User: A lysine on one of the target's helices sits among residues from both chains of an antibody Fv. The target is an FGGY family carbohydrate kinase from Burkholderiaceae, possibly just one domain.

Target sequence: MFLGIDLGTTELKALLLADNGHVVGTARYPLEISRPRHRWSEQDPEDWWRATRIALATLRKNYPDAFARI

Starting Fv: VH: EVHLVESGGGLVQPGRSLRLSCAASGFTFSDNLMHWVRQAPGKGLEWVSDINHDGSNIGYADSVKGRFTVSRDNAKNSLYLQMNSLRGEDTAIYYCAKDLGLNAEDDDDLIQVWGQGTTVTVSS VL: DIQMTQSPILLSASVGDRVTITCRASQSVDSYVNWYQQRTNGSPRLLIYAERFRASGVPSRFSGSGSGTDFTLTINSLQPDDEADYYCQQVDADKPTTFGAGTRLEIK

Predicted complex (target, then binder):
């Protein structure tokens, strides 16, 4: 069982993968889509870590058995 | 197009039992965490229970633990709440709600929906 | 468990006003905070999820902000249809979900 993290511009997505590559479950958490008019796309690293923790906790809540086998 | 319809409410005496049902349509029910939330007359929202996609992880509010049992039947797209040993303080409108779907692949599942509610009155 | 203390309990305002409703968590919220609207005789409707993101179909006059323990819902240019009860909700994957006690918004 493997964990994948996809850090996109609009969301962080976490996924649980079986050994055969099938997706067992996903979780996502929104990220800021765009910056105000003056600055483009500067994201706080702490927001990314918070999103990651929340996504992992969501996977654990929804797929407890699969999550335990990471 | 997402719809949740609760049923099974009614007037019952203290100590009796009721079973609520929630019929779901318009989304992949078997992928979604579901909630029961209640609202006493003139009061705020109180979370009652949740259940993950396959029923392997269930939570209850302390006020109902040991008396209420949540379950689901994914083949019937249905959520249930068995309410035993009912008390006056259980009088409320009971809503089923689809979780926001942060575990969903599709952006269309990022819609949280509540049913219209079913009323439970526990009175002598 | 995380308690959500919502204020004010009752808010009276006029059409066109800017109003702010606050929730304070009893401890720092690692998960996220949502906001709901409930009109008289209606079901709750999600307005804001994850502190600041508007749900589909929610007018742009609704906005949310906050982090840690302090969260706000702001309604700019209040409309008559905004008369409702408003609730914050903290969502935690490992702890029971909790709601604030609600704010009743009345239009003068």
């Amino acid at each position: 069982m493997f964990l994948g993290i996809d850090l996109g511009t609009t969301e962080l997505k976490a996924l649980l993968l079986a050994d055969n590559g099938h997706v067992v479950g996903t979780a996502r958490y929104p990220l800021e889509i765009s910056r105000p008019r003056h600055r483009w796309s500067e994201q706080d690293p702490e927001d990314w870590w918070r999103a990651t923790r929340i996504a992992l906790a969501t996977l654990r809540k929804n797929y407890p058995d699969a999550f335990a086998r990471i | 197009e997402v719809h949740l319809v609760e049923s099974g409410g009614g007037l019952v005496q203290p100590g009796r039992s009721l079973r609520l049902s929630c019929a779901a349509s318009g989304f992949t029910f078997s992928d979604n965490l579901m909630h029961w939330v209640r609202q006493a007359p003139g009061k705020g929202l109180e979370w009652v229970s949740d259940i993950n996609h396959d029923g392997s992880n269930i939570g209850y509010a302390d006020s109902v633990k040991g008396r209420f049992t949540v379950s689901r039947d994914n083949a019937k797209n249905s959520l249930y709440l068995q309410m035993n040993s009912l008390r006056g303080e259980d009088t409320a409108i009971y809503y089923c709600a689809k979780d926001l779907g942060l575990n969903a692949e599709d952006d269309d599942d990022l819609i949280q929906v509540w049913g219209q509610g079913t009323t439970v009155t526990v009175s002598s | 468990d995380i308690q959500m203390t919502q204020s004010p309990i009752l808010l009276s305002a006029s059409v066109g006003d800017r109003v702010t409703i606050t929730c304070r968590a009893s401890q720092s919220v690692d998960s996220y905070v949502n906001w709901y609207q409930q009109r008289t005789n209606g079901s709750p409707r999600l307005l804001i999820y994850a502190e600041r993101f508007r749900a589909s179909g929610v007018p742009s006059r609704f906005s949310g902000s906050g982090s840690g323990t302090d969260f706000t819902l702001t309604i700019n240019s209040l409309q008559p249809d905004d008369e409702a009860d408003y609730y914050c909700q903290q969502v935690d994957a490992d702890k029971p979900t909790t709601f604030g006690a609600g704010t009743r918004l009345e239009i003068k």

What holds them together?

Reply: Every structure and change in binding here comes from computation, not experiment. Numbering is sequential along each chain; HC and LC mark the antibody's heavy and light chains, and unmarked residues are the target's. That lysine, Lys61, forms a salt bridge with HC Asp50. CDR-H3 hydrogen-bonds along the strand carrying Thr26 and Arg28, while the light chain covers Tyr29 and Pro30 and pairs acidic residues with Arg50, Arg53 and Arg60.

User: What happens with HC p.Asp50Asn, p.Asn57Trp and p.Gly101Thr, plus LC p.Glu51Gly?

Reply: This variant is predicted to bind far worse, and no reliable complex emerges. It removes the charges that paired with Lys61 and Arg50, and replaces the asparagine bonded to Lys61's backbone. Any of these could contribute.

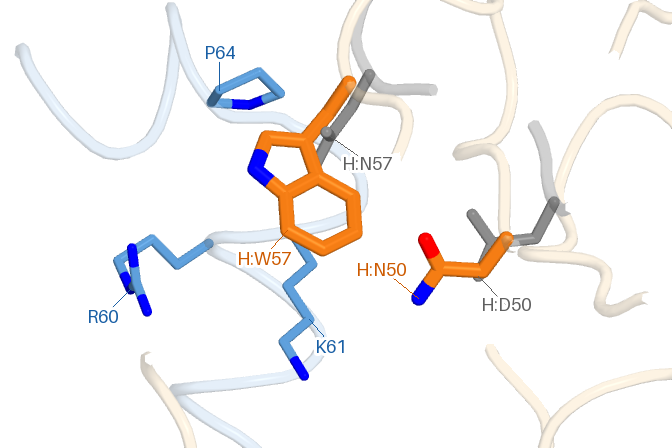
HC p.Asn57Trp and p.Asp50Asn near Arg60, Lys61 and Pro64, with old side chains gray, new ones orange and target residues blue. Here and below, any dashes link polar atoms that lie close in one sampled model; some don't hold up in repeat predictions, and the text doesn't count them.

User: And HC p.Leu33Tyr with p.Leu110Gly?

Reply: They are expected to reduce affinity. In CDR-H1, the tyrosine keeps leucine's packing on Lys61 and adds Asn62. In CDR-H3, however, glycine has no side chain to rest against Arg28 as leucine did.

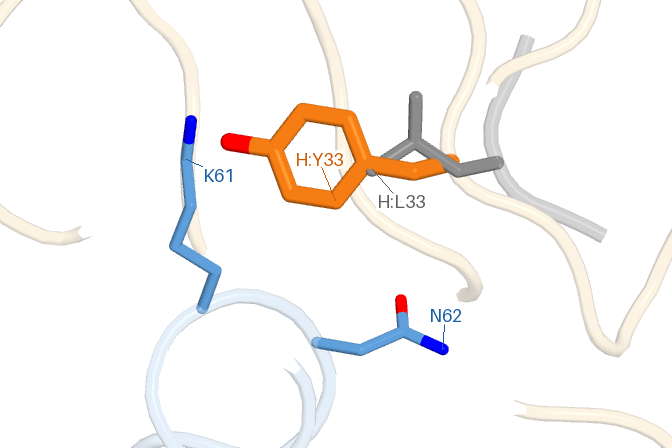
HC p.Leu33Tyr beside Lys61 and Asn62.

User: What about HC p.Asn52Ser, p.Ser56Phe and p.Asn103Tyr, with LC p.Ala50Gln?

Reply: The modelled interaction gets weaker. HC Tyr103 adds packing on Thr58, but the shorter HC Ser52 loses a hydrogen bond to Asn62's backbone, and LC Gln50 gives up Pro30. HC Phe56 only grazes Pro64, as serine did.

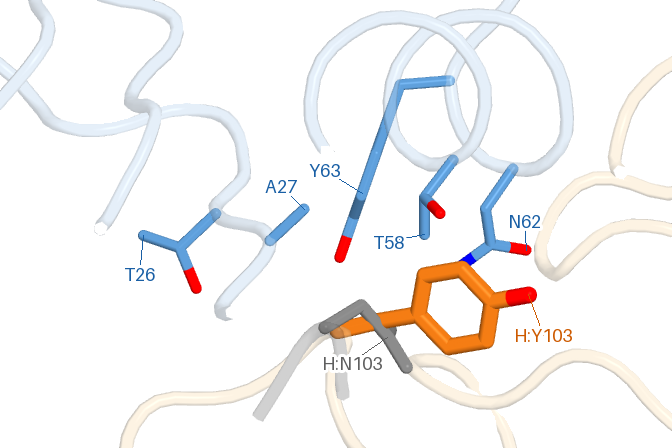
HC p.Asn103Tyr with Thr26, Ala27, Thr58, Asn62 and Tyr63.

User: Suppose HC p.Leu110Gly comes with p.Glu105Leu?

Reply: Predicted binding stays about the same. Their packing on Arg28 and Thr26 goes, along with CDR-H3 backbone hydrogen bonds, while HC Leu102 gains Tyr29. The contacts don't explain why this costs so little.

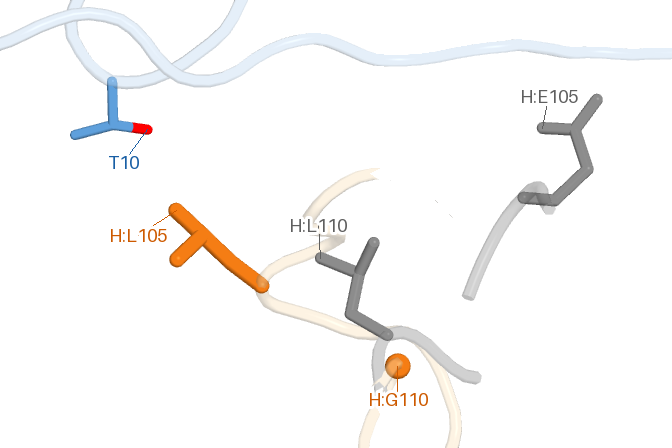
HC p.Glu105Leu and p.Leu110Gly near Thr10, with the old binder overlaid on the new pose.

User: How about HC p.Leu102Tyr and LC p.Ala93Pro?

Reply: Little change in affinity is expected, so the starting Fv remains the best design so far. HC Tyr102 loses the backbone pairing with Arg28, and LC Pro93 keeps Ala57 but leaves Lys61. The pose shifts, and new contacts from LC Tyr49 to Tyr29 and Pro30's backbone may compensate.

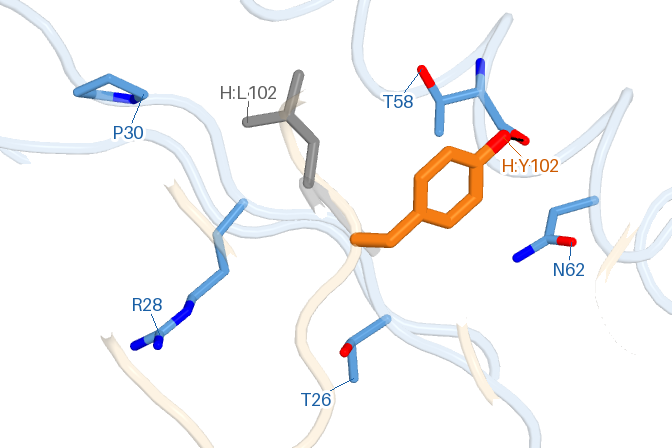
HC p.Leu102Tyr with Thr26, Arg28, Pro30, Thr58 and Asn62.

User: What do HC p.Asn103Ser and p.Leu110Tyr do?

Reply: They are expected to enhance affinity, and both carry forward. Where leucine packed only on Arg28, HC Tyr110 also lies against Tyr29 and Pro30 and hydrogen-bonds to Glu11. A broad ring with a polar tip plausibly suits that mixed surface. HC Ser103 loses asparagine's hold on Thr26 and Asn62, and the shifted pose takes HC Asp107 away from both the like-charged Glu11 and its partner Arg28. Neither substitution can be credited alone.

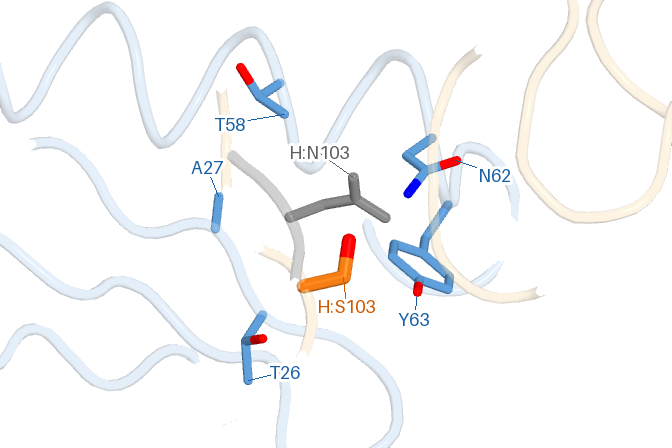
HC p.Asn103Ser with Thr26, Ala27, Thr58, Asn62 and Tyr63.

User: From there, what about HC p.Leu33Lys, p.Ala104Pro and p.Tyr110Gly, plus LC p.Glu51Asp?

Reply: The modelled interaction gets much weaker, with no dependable pose. The ring at HC 110 is gone, a positive charge replaces the leucine beside Lys61, and the acid that reached Arg50 is shortened. Proline may also constrain CDR-H3.

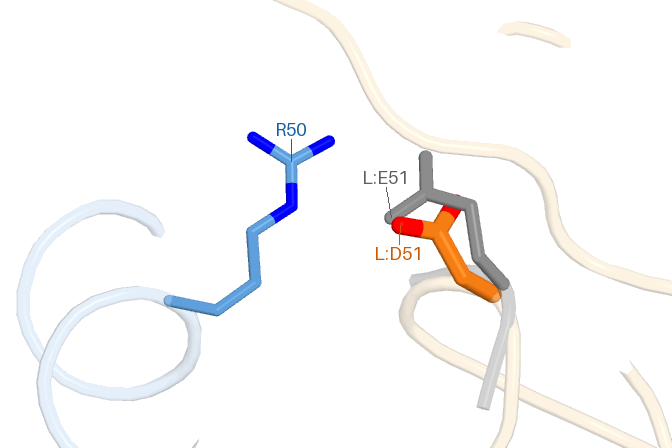
LC p.Glu51Asp near Arg50, with the variant overlaid on the earlier pose.

User: And HC p.Leu33Phe and p.Gly101Pro, with LC p.Tyr49Asp and p.Arg52Asp?

Reply: This set is expected to hurt binding. LC Tyr49 packed on Tyr29 and Pro30, and LC Arg52 paired with Asp47; neither aspartate holds a lasting contact. HC Phe33 keeps Lys61 but loses Asn62, and HC Pro101 merely brushes Thr58. As the pose moves, HC Asp99 replaces HC Asp50 as Lys61's partner.

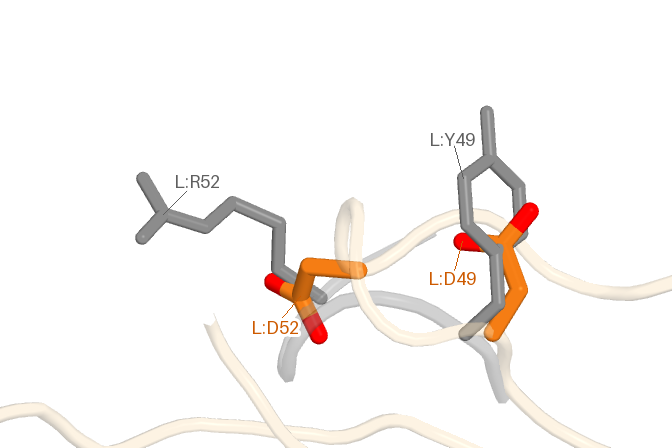
LC p.Arg52Asp and p.Tyr49Asp, with the old binder overlaid on the new pose and no target residue near enough to draw.

User: What of HC p.Ser56Tyr and p.Leu102Ser, with LC p.Tyr49Asp and p.Arg54Asn?

Reply: A large drop in affinity is predicted, and the complex cannot be placed with confidence. The variant removes side chains that packed on Arg28, Tyr29 and Pro30, plus LC Arg54's salt bridge to Glu32. Stripping this stretch of its partners is a plausible cause.

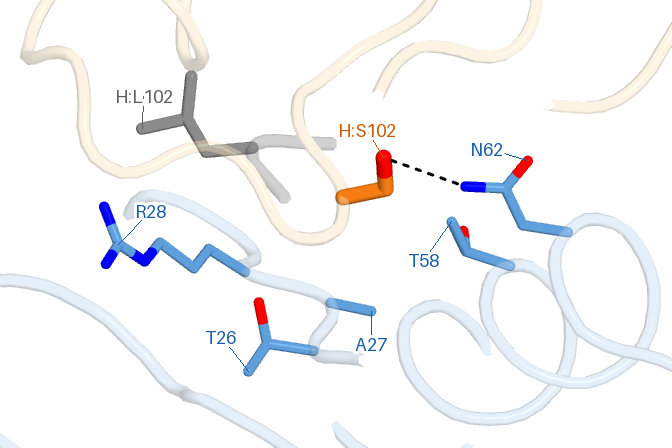
HC p.Leu102Ser with Thr26, Ala27, Arg28, Thr58 and Asn62.

User: How do HC p.Leu100His and LC p.Ala50Asp fare?

Reply: They are predicted to bind far worse than the best design so far, again without a trustworthy pose. The leucine packed on Tyr29 and the alanine on Ile54. Polar replacements may be costly to bury against these largely nonpolar neighbors.

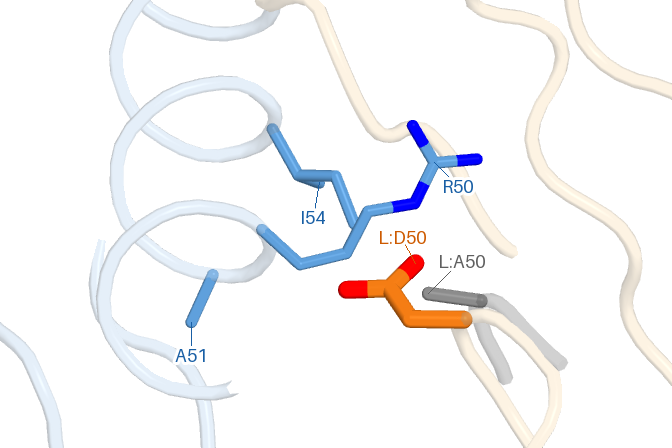
LC p.Ala50Asp near Arg50, Ala51 and Ile54, with the variant overlaid on the earlier pose.

User: And HC p.Leu33Pro with p.Ala104Ser?

Reply: The modelled interaction gets stronger, making this the best design so far. HC Pro33 keeps Asn62 but releases Lys61, and HC Ser104, like alanine, hardly reaches Arg28. The benefit may be indirect: the pose shifts, HC Asn52 bonds to Lys61's backbone, HC Gly101 makes a backbone hydrogen bond to Arg28, and LC Tyr32 packs on Tyr29.

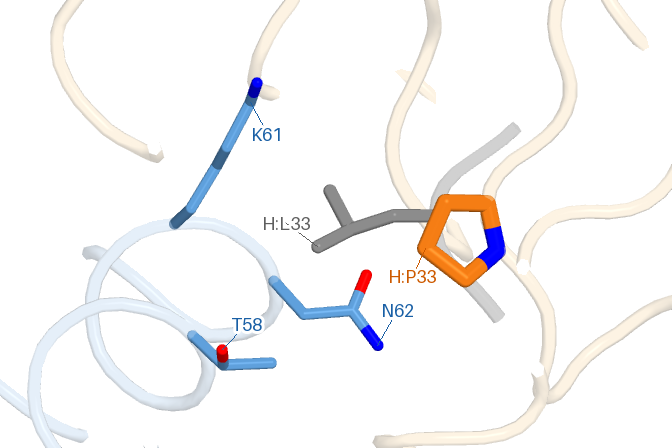
HC p.Leu33Pro with Thr58, Lys61 and Asn62.

User: Building on that, what about HC p.Asp31Asn, p.Pro33Glu, p.Ser103Asn and p.Glu105Leu?

Reply: Together they are expected to reduce affinity, although HC Glu33 gains a salt bridge to Lys61. Hydrogen bonds to Asn62 disappear at HC 103 and HC His53, which may outweigh that gain and a new backbone bond to Tyr63. HC Asn31 loses a faint contact, and HC Leu105 still packs on Thr26.

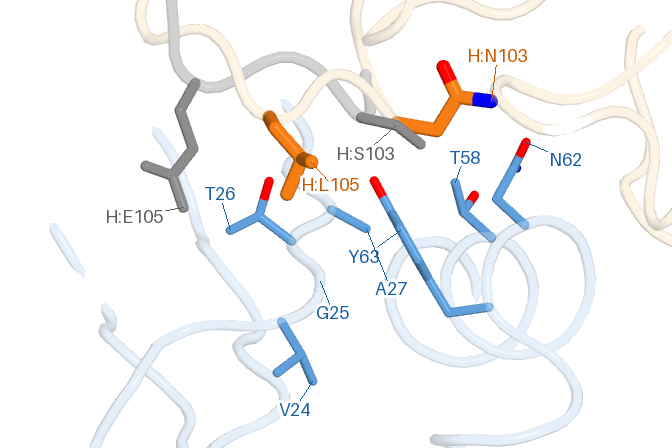
HC p.Ser103Asn and p.Glu105Leu near Val24, Gly25, Thr26, Ala27, Thr58, Asn62 and Tyr63.

User: What happens with HC p.Ser56Gly and p.Gly101Tyr?

Reply: The variant is predicted to bind worse. HC Gly56 loses only a glancing touch on Pro64. HC Tyr101 packs on Tyr29 and pairs with Arg28's backbone, but HC Leu102 loses its own pairing there, and HC Asn52 lets go of Lys61. The ring may be displacing its neighbors.

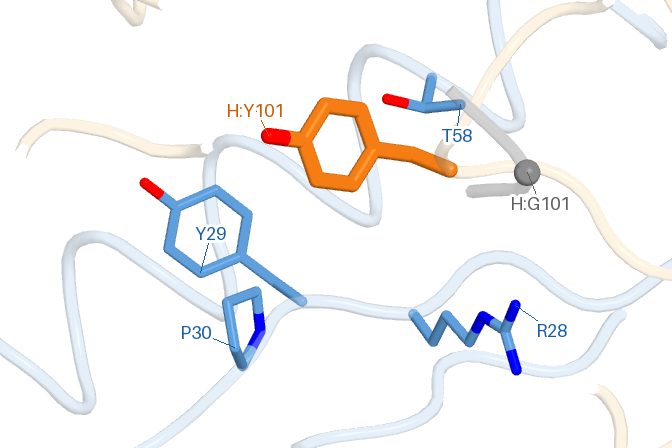
HC p.Gly101Tyr with Arg28, Tyr29, Pro30 and Thr58.

User: And HC p.Pro33Ile, p.His53Arg, p.Glu105His and p.Asp106Asn?

Reply: These are expected to help, and all four enter the best design so far. HC Ile33 packs on Lys61 as well as Asn62, while HC Arg53 preserves histidine's contacts with Asn62 and Tyr63. HC His105 leaves Thr26, and HC 106 still has no steady partner. HC Ser103 gains hydrogen bonds to Thr26's backbone and Asn62, perhaps anchoring CDR-H3 between strand and helix. Individual contributions remain unresolved.

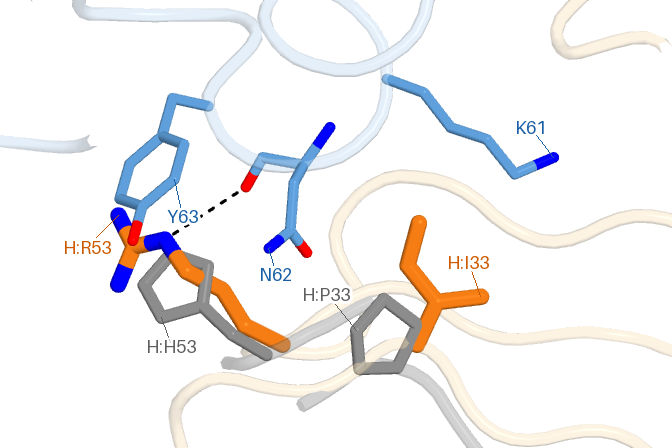
HC p.His53Arg and p.Pro33Ile with Lys61, Asn62 and Tyr63.

User: What about HC p.Asn57Gly and LC p.Arg52Trp?

Reply: Predicted affinity falls sharply. The tryptophan bonds to Ser34 through its backbone and packs on Arg35, Glu46, Asp47 and Arg50, but arginine's salt bridge, by now with Glu32, is lost. So is HC Asn57's bond to Lys61's backbone. The pose shifts and CDR-H3 loses hydrogen bonds to Thr26, Arg28 and Asn62, suggesting that the added packing comes at the expense of central contacts.

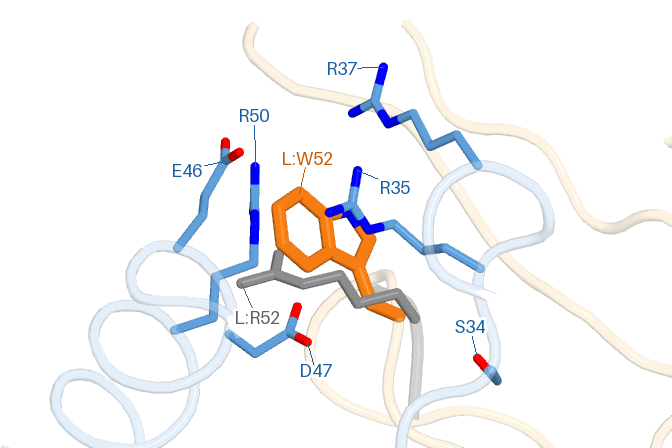
LC p.Arg52Trp with Ser34, Arg35, Arg37, Glu46, Asp47 and Arg50, the old binder overlaid on the new pose.

User: And HC p.Leu100Phe with p.Leu102Val?

Reply: The modelled interaction becomes far weaker. Neither residue at HC 100 holds the target steadily. HC Val102 loses the backbone pairing with Arg28, and HC Gly101 and HC Ser103 lose hydrogen bonds too, so the loop probably sits differently. Losing that pairing was tolerated earlier alongside tyrosine, so it may not be the whole explanation.

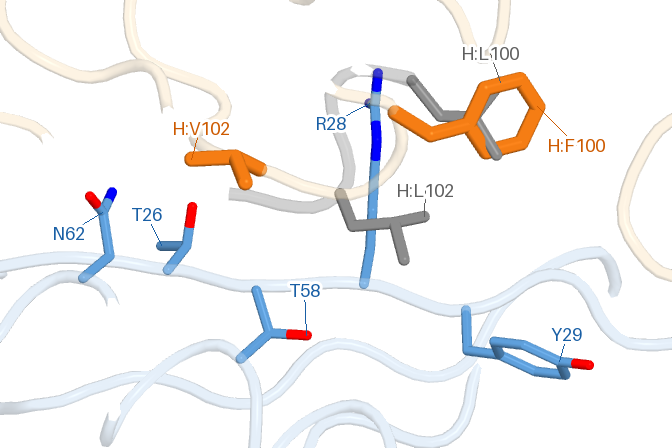
HC p.Leu102Val and p.Leu100Phe with Thr26, Arg28, Tyr29, Thr58 and Asn62.

User: Which design comes out best overall?

Reply: The one carrying HC p.Leu33Ile, p.His53Arg, p.Asn103Ser, p.Ala104Ser, p.Glu105His, p.Asp106Asn and p.Leu110Tyr, with the light chain unchanged. It is predicted to bind far better than the start, with a confidently modelled interface.

Its sequence: VH: EVHLVESGGGLVQPGRSLRLSCAASGFTFSDNIMHWVRQAPGKGLEWVSDINRDGSNIGYADSVKGRFTVSRDNAKNSLYLQMNSLRGEDTAIYYCAKDLGLSSHNDDDYIQVWGQGTTVTVSS VL: DIQMTQSPILLSASVGDRVTITCRASQSVDSYVNWYQQRTNGSPRLLIYAERFRASGVPSRFSGSGSGTDFTLTINSLQPDDEADYYCQQVDADKPTTFGAGTRLEIK

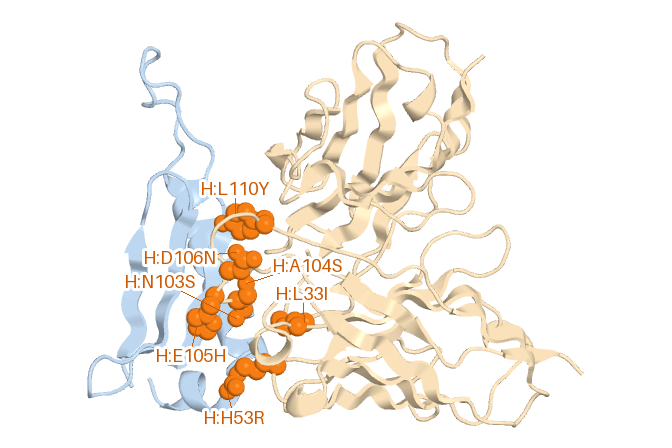
The final complex, with the target pale blue, the binder pale orange and side chains that differ from the start as orange spheres.

User: What does this target want from a binder?

Reply: The predictions favor a CDR-H3 that hydrogen-bonds along Thr26 and Arg28, with glycine at HC 101, leucine at HC 102 and a small polar serine at HC 103. Tyrosine at HC 110 links Glu11 to Arg28 and Pro30. Around Lys61 and Asn62, they favor a compact nonpolar residue at HC 33, an acid at HC 50, and hydrogen-bonding side chains at HC 52, 53 and 57. On the light chain, aromatics at LC 32, 49 and 53 and alanine at LC 50 cover Tyr29, Pro30 and Ile54, while acids at LC 30, 51 and 94 meet Arg53, Arg50 and Arg60.

Because substitutions always came in groups, the warnings are inferences. The predictions argue against charged or aromatic residues at HC 33, aspartate at LC 49 or 50, replacing HC Gly101, and extra packing that costs the hydrogen bonds along the strand and helix.